# Nanobody design against the taurine dehydrogenase small subunit

This site on the taurine dehydrogenase small subunit asks a binder to grip a surface made largely of loops, where small side chains and polar backbone groups lie among scattered charges. Small residues offer little nonpolar area to bury, and a polar group that loses its water needs a new hydrogen-bond partner.

Target sequence: MQQAQLIQLLTDFSTAWNQHDVEKLMACMHPECRFETVAGEDVHGTRIEGLDAVRQAFSNTFKSFPDAQWRNGKHWISDNAEFGISETTFTATTADGGWIEANMVDVFTFKDGKILVKNAFRKNRPVQAIA

Starting nanobody (VHH): EVQLVESGGGVVQPGGSLRLSCAASGFTVSNYLMEWVRQAPGKGPEWVSSIFPRTGITLYADSVKGRFTISRDNSKNTLYLQMNSLRPEDTALYYCARGKATDNGIGLIYFDYSSQGTLVTVSS

Folding the sequences together gives this model.
């Protein structure tokens, strides 16, 4: 897989996130996919494995943050194409009216031209008050 | 003191309509996720609809989509549920709840206050 094709994959994935388009998101995912979330009780956050569980987790993100956006996406693929990075600024309104605005990074691995692992990290910034 | 007081329940024939109200005090309703939840006799709670702070984005359970409308009136600090085309399976105790955010990596939300509920009975 050439780096340009993987950059396009990450660009399409990021676009689908900003469109809240679960079907386009899942089209980018390998059948053996794994999603490691930004927070949870384990060192990896919460680990979600397989297409059905990952689809549900992506859908739940849009239910929890219906105005969520991943802004100013920048994508990078390692020289050997084993890893990819997306750097974004996440924004969302919380259920109690707060504002999340924090930089995040997703670290990716790939298989058969699809995303195998999405490993998410976000700056630990306090939720901002809305005036 | 946070309070949620609901009204508008009653007995209605199938195909009828009701409008539930949930008057809020102690907080501004538009700053919080607000939900309607129902509980039919002998069953657990079932989420019905939500309206989100700031944007006012609304979400509906598949079972009520197209028939129920959640709204709020910020001048009266009141949440509403307009229920149209009512069916016998809509019979339940309906209550409103206020959302509280947790950031657990998958966006779980819990509710810190709820109303006591108003009974809606749909029968011939």
């Amino acid at each position: 897989m050439q780096q340009a094709q993987l950059i396009q994959l990450l660009t399409d994935f990021s676009t689908a996130w900003n469109q809240h388009d679960v079907e386009k998101l899942m089209a980018c995912m390998h059948p053996e996919c794994r999603f490691e979330t930004v927070a949870g009780e384990d060192v990896h956050g919460t680990r979600i494995e397989g297409l059905d569980a990952v689809r549900q987790a992506f859908s739940n993100t849009f239910k929890s943050f219906p105005d969520a956006q991943w802004r100013n996406g920048k994508h990078w693929i390692s020289d050997n194409a084993e890893f990819g990075i997306s750097e974004t600024t996440f924004t969302a309104t919380t259920a109690d009216g707060g504002w999340i605005e924090a930089n995040m990074v997703d670290v990716f691995t790939f298989k058969d031209g699809k995303i195998l692992v999405k490993n998410a990290f976000r700056k630990n910034r306090p939720v901002q008050a809305i005036a | 003191e946070v309070q949620l007081v609901e009204s508008g329940g009653g007995v209605v024939q199938p195909g009828g309509s009701l409008r539930l109200s949930c008057a809020a005090s102690g907080f501004t309703v538009s700053n919080y996720l607000m939900e309607w939840v129902r509980q039919a006799p002998g069953k657990g709670p079932e989420w019905v609809s939500s309206i989100f702070p700031r944007t006012g984005i609304t979400l509906y359970a598949d079972s009520v989509k197209g028939r129920f409308t959640i709204s709020r009136d910020n001048s009266k600090n009141t949440l509403y549920l307009q229920m149209n085309s009512l069916r016998p399976e809509d019979t339940a105790l309906y209550y409103c709840a206020r959302g509280k955010a947790t950031d657990n990596g998958i966006g779980l939300i819990y509710f810190d206050y709820s109303s006591q509920g108003t009974l809606v009975t749909v029968s011939s």

All structures and effects described here come from computation, not from experiment. Numbering runs sequentially along each chain and follows no antibody scheme.

In the starting model, binder N31, Y32, L33, F52, P53, K100 and A101 gather around the target stretch from T93 to G97. Binder F52, T55, I57 and L59 lie along a second stretch, target K63 to D67. Each trial edits the best design so far, called the parent sequence.

Trial 1. Under V29F, L33I and I106T, the interface with the target is predicted to become weaker. In the parent sequence, binder L33 rests against target A95 and shares a backbone hydrogen bond with it, I106 touches target T37, and V29 has no lasting contact. The variant cannot be placed reliably on the target. Branching next to the backbone at position 33 or a smaller, more polar residue at 106 could spoil the fit, but the edits cannot be judged separately. None is kept.

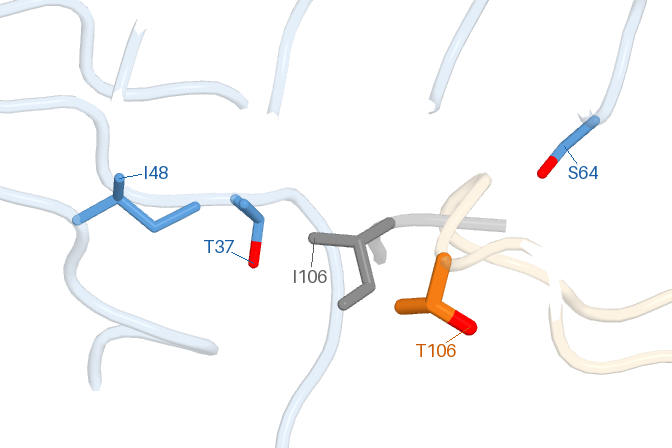
Binder I106T near target T37, I48 and S64, with the old side chain in gray, the new one in orange and target residues in blue. In every panel, a dashed line is a polar contact in that particular model; the text follows the consensus of the predictions, so the two can differ.

Trial 2. Y32N with R54E is expected to render the binder less potent at binding the target. Binder Y32 originally lies against target D96, while R54 hydrogen-bonds to target T93 and reaches target W99 and I130. No dependable model shows the new contacts. Asparagine removes an aromatic face, and glutamate puts a shorter, negative side chain near a surface that already carries target D67 and D96. Either could matter, and both edits are dropped.

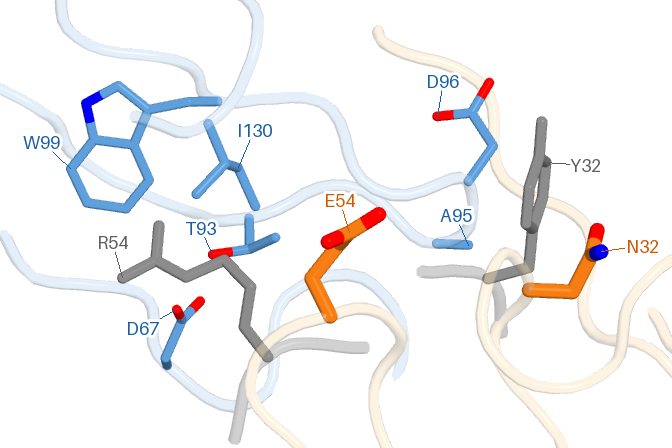
Binder R54E and Y32N with target D67, T93, D96, W99 and I130.

Trial 3. Predicted binding affinity following F52M turns out lower. The ring of binder F52 spans both target stretches, touching S64 and P66 on one side and T93 and T94 on the other. Where methionine would sit is uncertain, but this lone edit suggests that hydrophobicity is not enough: a flexible chain probably bridges the stretches less well than a flat, rigid ring. The parent sequence keeps F52.

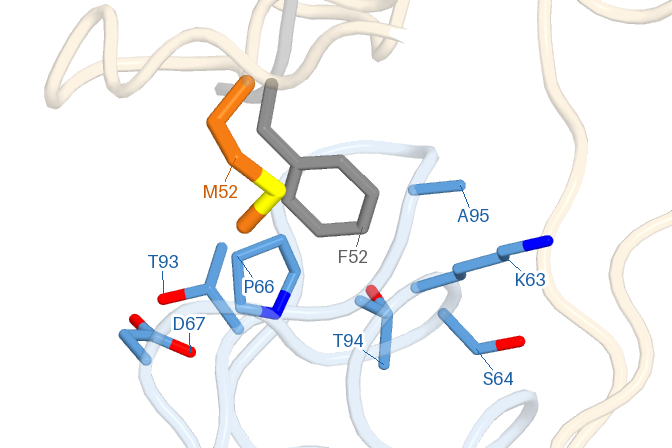
Binder F52M among target S64, P66, T93, T94 and A95.

Trial 4. The combined G99I, A101H and I109H change seems to hurt predicted binding. All three binder positions start near target A95: G99 grazes it, A101 sits against it, and I109 contacts both it and target S64. The variant settles into no clear binding mode. Added bulk at 99 and 101 may crowd this spot, and histidine at 109 may suit the target's methyl group less well than isoleucine does. The edits are discarded.

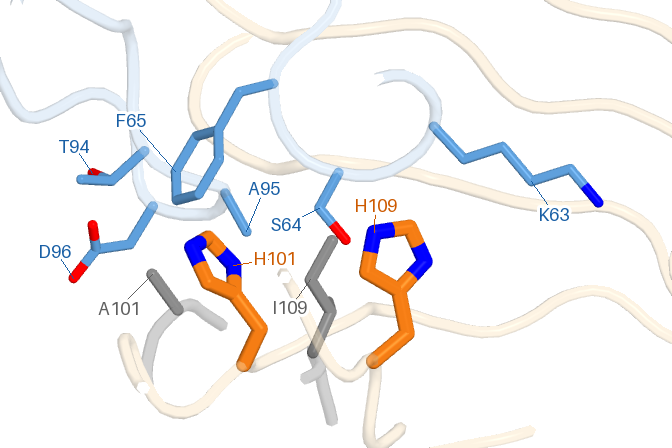
Binder A101H and I109H with target S64, F65, T94, A95 and D96.

Trial 5. Adding L33I and T102P to the binder should, by prediction, make binding weaker. Binder T102 has no persistent target contact, but proline there could reshape the loop carrying A101 and D103. Isoleucine could again disturb the backbone pairing of position 33 with target A95. Without a trustworthy model of the variant, the cause remains open, and the parent sequence stands.

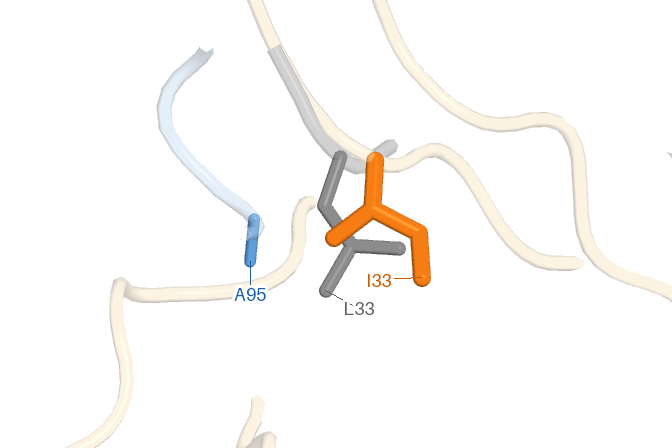
Binder L33I beside target A95.

Trial 6. Under I57M and D103S, the modelled interface becomes weaker. Binder I57 covers target P66 and D67 in the parent sequence, and D103 forms a salt bridge with target R122. The variant's contacts are unresolved. Serine cannot supply that charge pair, and methionine is more mobile than isoleucine, so either edit may contribute. Neither is carried forward.

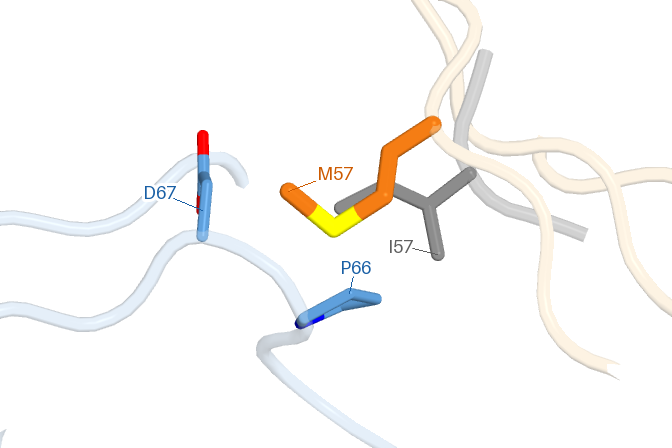
Binder I57M beside target P66 and D67.

Trial 7. Together, N31D, P53G and I106G are predicted to render the binder less potent at binding the target. Beforehand, binder N31 pairs its backbone with that of target G97, P53 leans on target A95 and G97, and I106 meets target T37. No convincing complex emerges afterward. The glycines remove nonpolar surface and may loosen their loops, while the new aspartate may be repelled by target D96. All three are set aside.

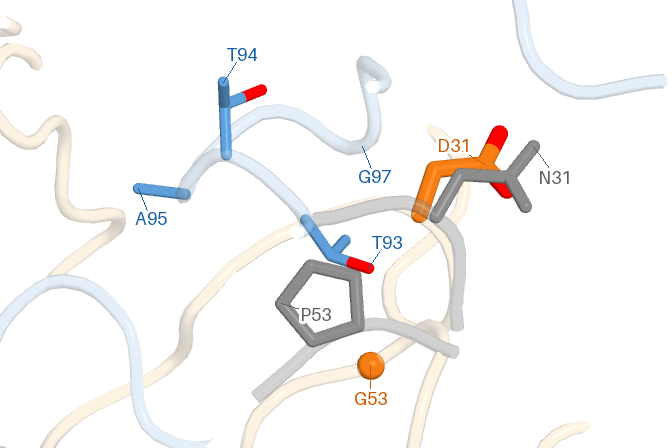
Binder N31D and P53G with target T93, T94, A95 and G97.

Trial 8. Computed affinity following G99F and D103Q turns out lower. A large ring replaces the binder glycine that skims target A95, and a neutral amide replaces the charged partner of target R122. Crowding and loss of the salt bridge are both plausible causes, though the variant's placement is too uncertain to tell. The parent sequence is still the starting design.

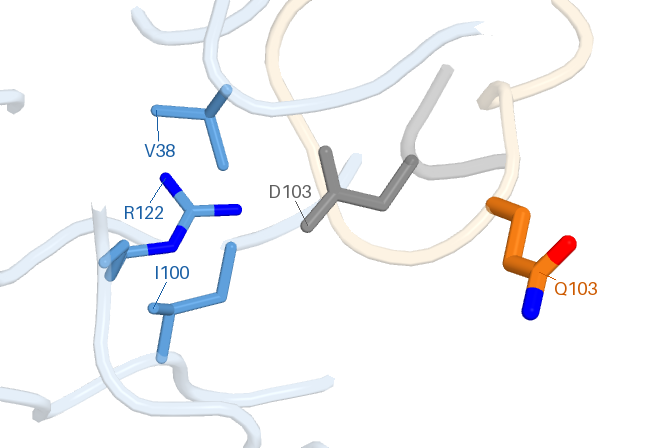
Binder D103Q with target V38, I100 and R122.

Trial 9. The combined F52W, P53A and I106L change seems to help predicted binding. Binder W52 retains the ring contacts with target S64, P66, T93 and T94, extends to target A95, and hydrogen-bonds to the backbone of target T93. The indole plausibly suits this spot because it offers both a broader face and an NH donor.

Binder A53 only brushes the target stretch from T93 to G97, where proline sat more snugly, and L106 meets target A39 instead of T37. Elsewhere, binder R54 comes to rest on target G97, and binder I109 leaves target S64. Tryptophan offers the clearest explanation, but its effect is not isolated. All three edits enter the parent sequence.

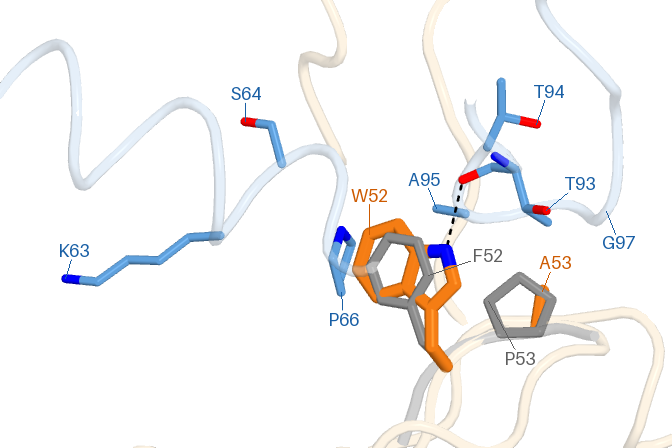
Binder F52W and P53A with target S64, P66, T93, T94, A95 and G97.

Trial 10. Adding R54T, L106R and G107S is expected to make binding much weaker. In the parent sequence, binder R54 lies along target T93, G97 and I130 and hydrogen-bonds to the G97 backbone. Binder L106 touches target A39, and the backbone of G107 bonds to target S64. The variant has no reliable placement. Threonine probably lacks arginine's reach, a charge at 106 may suit the target alanine poorly, and serine may restrict a turn that glycine allows. The edits are dropped.

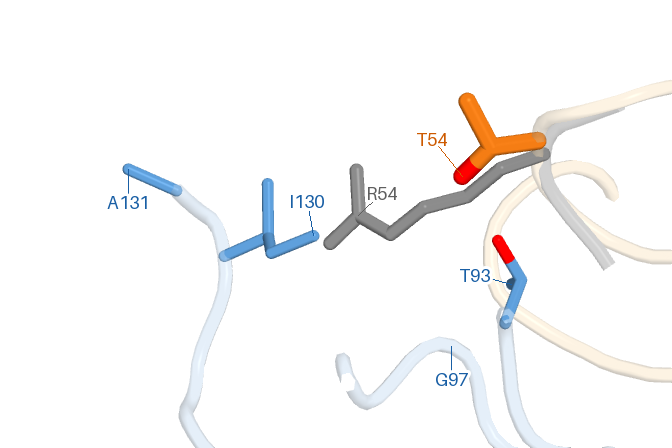
Binder R54T, overlaid on the parent's pose, with target T93, G97, I130 and A131.

Trial 11. Under G99D, the interface is predicted to become far weaker. Binder G99 lies just within reach of target A95 and D96. Although the new contacts cannot be established, aspartate would add both bulk and negative charge near target D96. Variants with isoleucine or phenylalanine here also fare poorly, albeit with other edits, so limited room or a need for glycine's backbone freedom is a more general explanation than charge. Glycine stays.

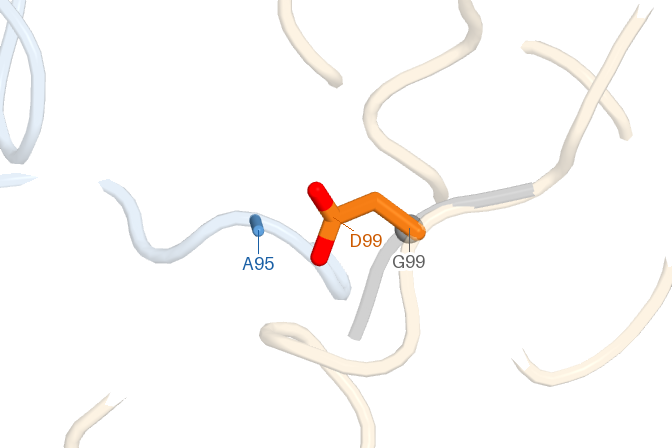
Binder G99D, overlaid on the parent's pose, beside target A95.

Trial 12. W52M with A53P renders the binder far less potent at binding the target, according to the prediction. Methionine gives up the ring that spans both target stretches, along with the NH that bonds to the backbone of target T93. The resulting complex is poorly defined. Proline at 53 is accommodated in the starting design, whereas methionine at 52 is unfavorable by itself in trial 3, so suspicion falls mainly on W52M. Neither edit is kept.

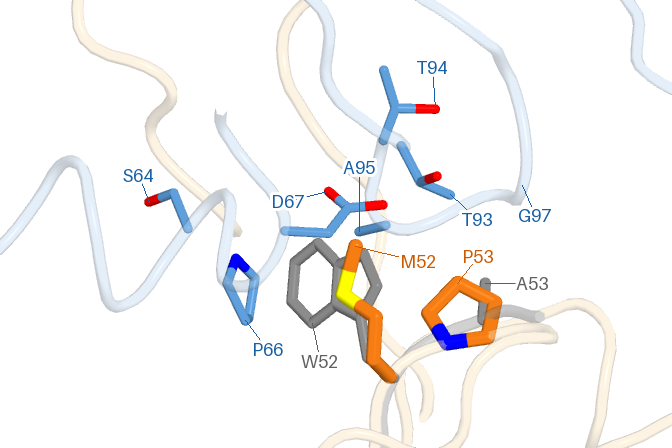
Binder W52M and A53P with target S64, P66, T93, T94, A95 and G97.

Trial 13. Predicted affinity following L33G turns out much lower. Binder L33 holds target A95 through both its side chain and its backbone. Glycine could in principle keep the backbone hydrogen bond, yet the variant finds no well-defined position on the target. The leucine side chain therefore seems to matter, perhaps by covering the alanine methyl group and steadying the backbone. L33 is retained.

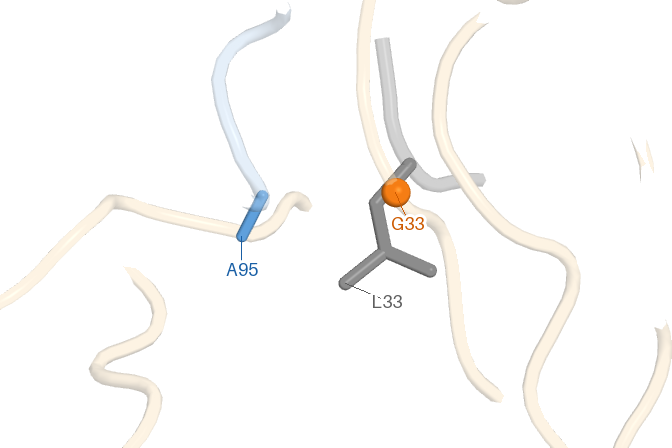
Binder L33G beside target A95.

Trial 14. The Y110E change seems to help modelled binding. Neither tyrosine nor glutamate at binder position 110 makes a sustained contact with the target. Binder N104, in the same loop, gains a hydrogen bond to the backbone of target V127. An indirect shift of the loop is possible, but contacts at the edited position do not explain the result. Y110E joins the parent sequence.

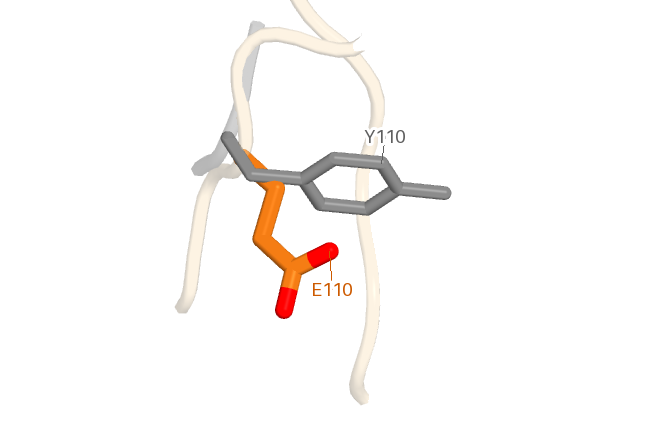
Binder Y110E, with no target residue close enough to draw.

Trial 15. Adding L33I, K100T and G105K should make predicted binding far weaker. In the parent sequence, binder L33 holds target A95, K100 lies against the acidic target D96, and the backbone of G105 hydrogen-bonds to target R122. No credible arrangement is found for the variant. The edits remove a positive charge beside an acid and add one near an arginine, both plausibly unfavorable. L33I again appears in a weaker design, though never alone. All three are discarded.

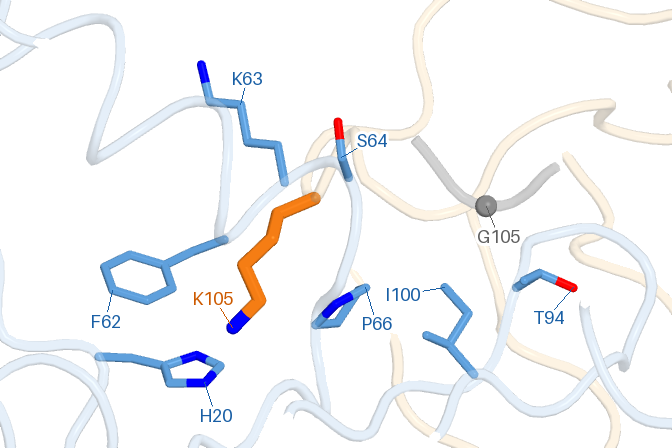
Binder G105K, overlaid on the parent's pose, with target F62, K63, S64, P66, T94 and I100.

Trial 16. Under N31K and A101T, the interface is predicted to become much stronger. Binder K31 keeps the backbone pairing with target G97 that asparagine makes. Binder A101 only skims target T94 to D96 in the parent sequence, whereas T101 presses against target T94, hydrogen-bonds to the backbone of target A95, and bonds through its own backbone to target D96. Threonine's methyl and hydroxyl groups seem well matched to this mix of small side chains and exposed backbone.

Binder A53 also settles onto target A95. Binder N104 gains contact with target I100 and bonds through its backbone to target R122, while its hydrogen bond to target V127 and that of binder G105 to target R122 disappear. The contacts point to A101T, but a lysine near target D96 may contribute too. Both edits are kept.

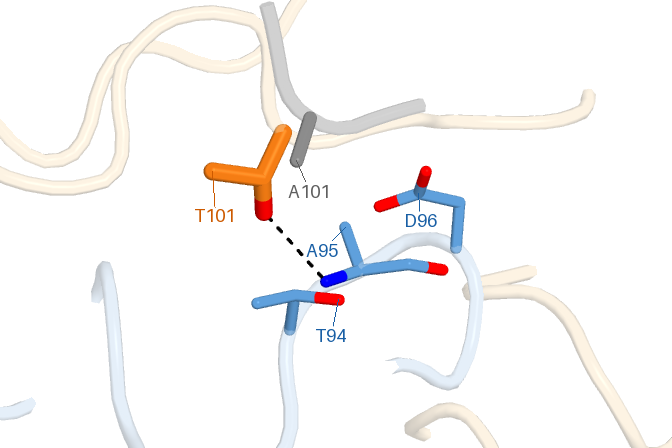
Binder A101T with target T94, A95 and D96.

The best design overall carries N31K, F52W, P53A, A101T, I106L and Y110E. Its interface is modelled with confidence, and it is predicted to bind far better than the starting nanobody.

Final sequence: EVQLVESGGGVVQPGGSLRLSCAASGFTVSKYLMEWVRQAPGKGPEWVSSIWARTGITLYADSVKGRFTISRDNSKNTLYLQMNSLRPEDTALYYCARGKTTDNGLGLIEFDYSSQGTLVTVSS

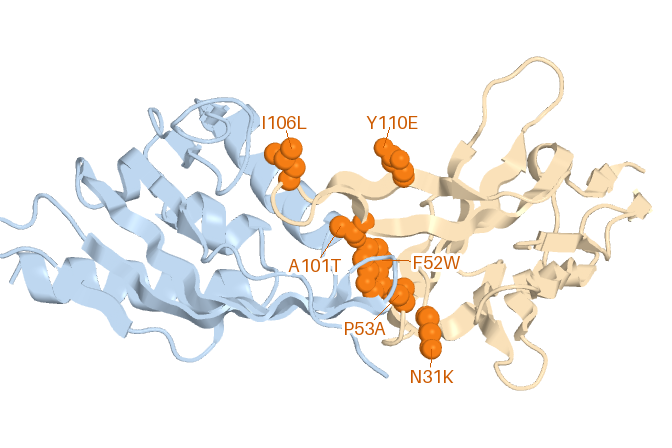
The whole final complex, with the target in pale blue, the binder in pale orange and side chains that differ from the start as orange spheres.

The predictions favor a binder that encloses target T93 to G97 and hydrogen-bonds to its backbone. On the binder, they favor an aromatic ring at 52, leucine at 33 and glycine at 99, each supported by a single-edit trial. Combined edits further suggest tryptophan at 52 beside a small residue at 53, a compact hydroxyl-bearing side chain at 101, and a long hydrogen-bond donor such as arginine at 54. Position 31 makes its contact through the backbone.

Around this core, the favored design places binder Y32 and K100 against target D96 and keeps aliphatic side chains at 57, 106 and 109. Binder G107 bonds to target S64, and binder N104 engages target R122, whose initial salt bridge with binder D103 is absent from the final model. The predictions argue against methionine at 52, stripping the side chain from 33, or adding one at 99. Less certainly, they also disfavor placing acidic residues near target D96 or basic ones near target R122.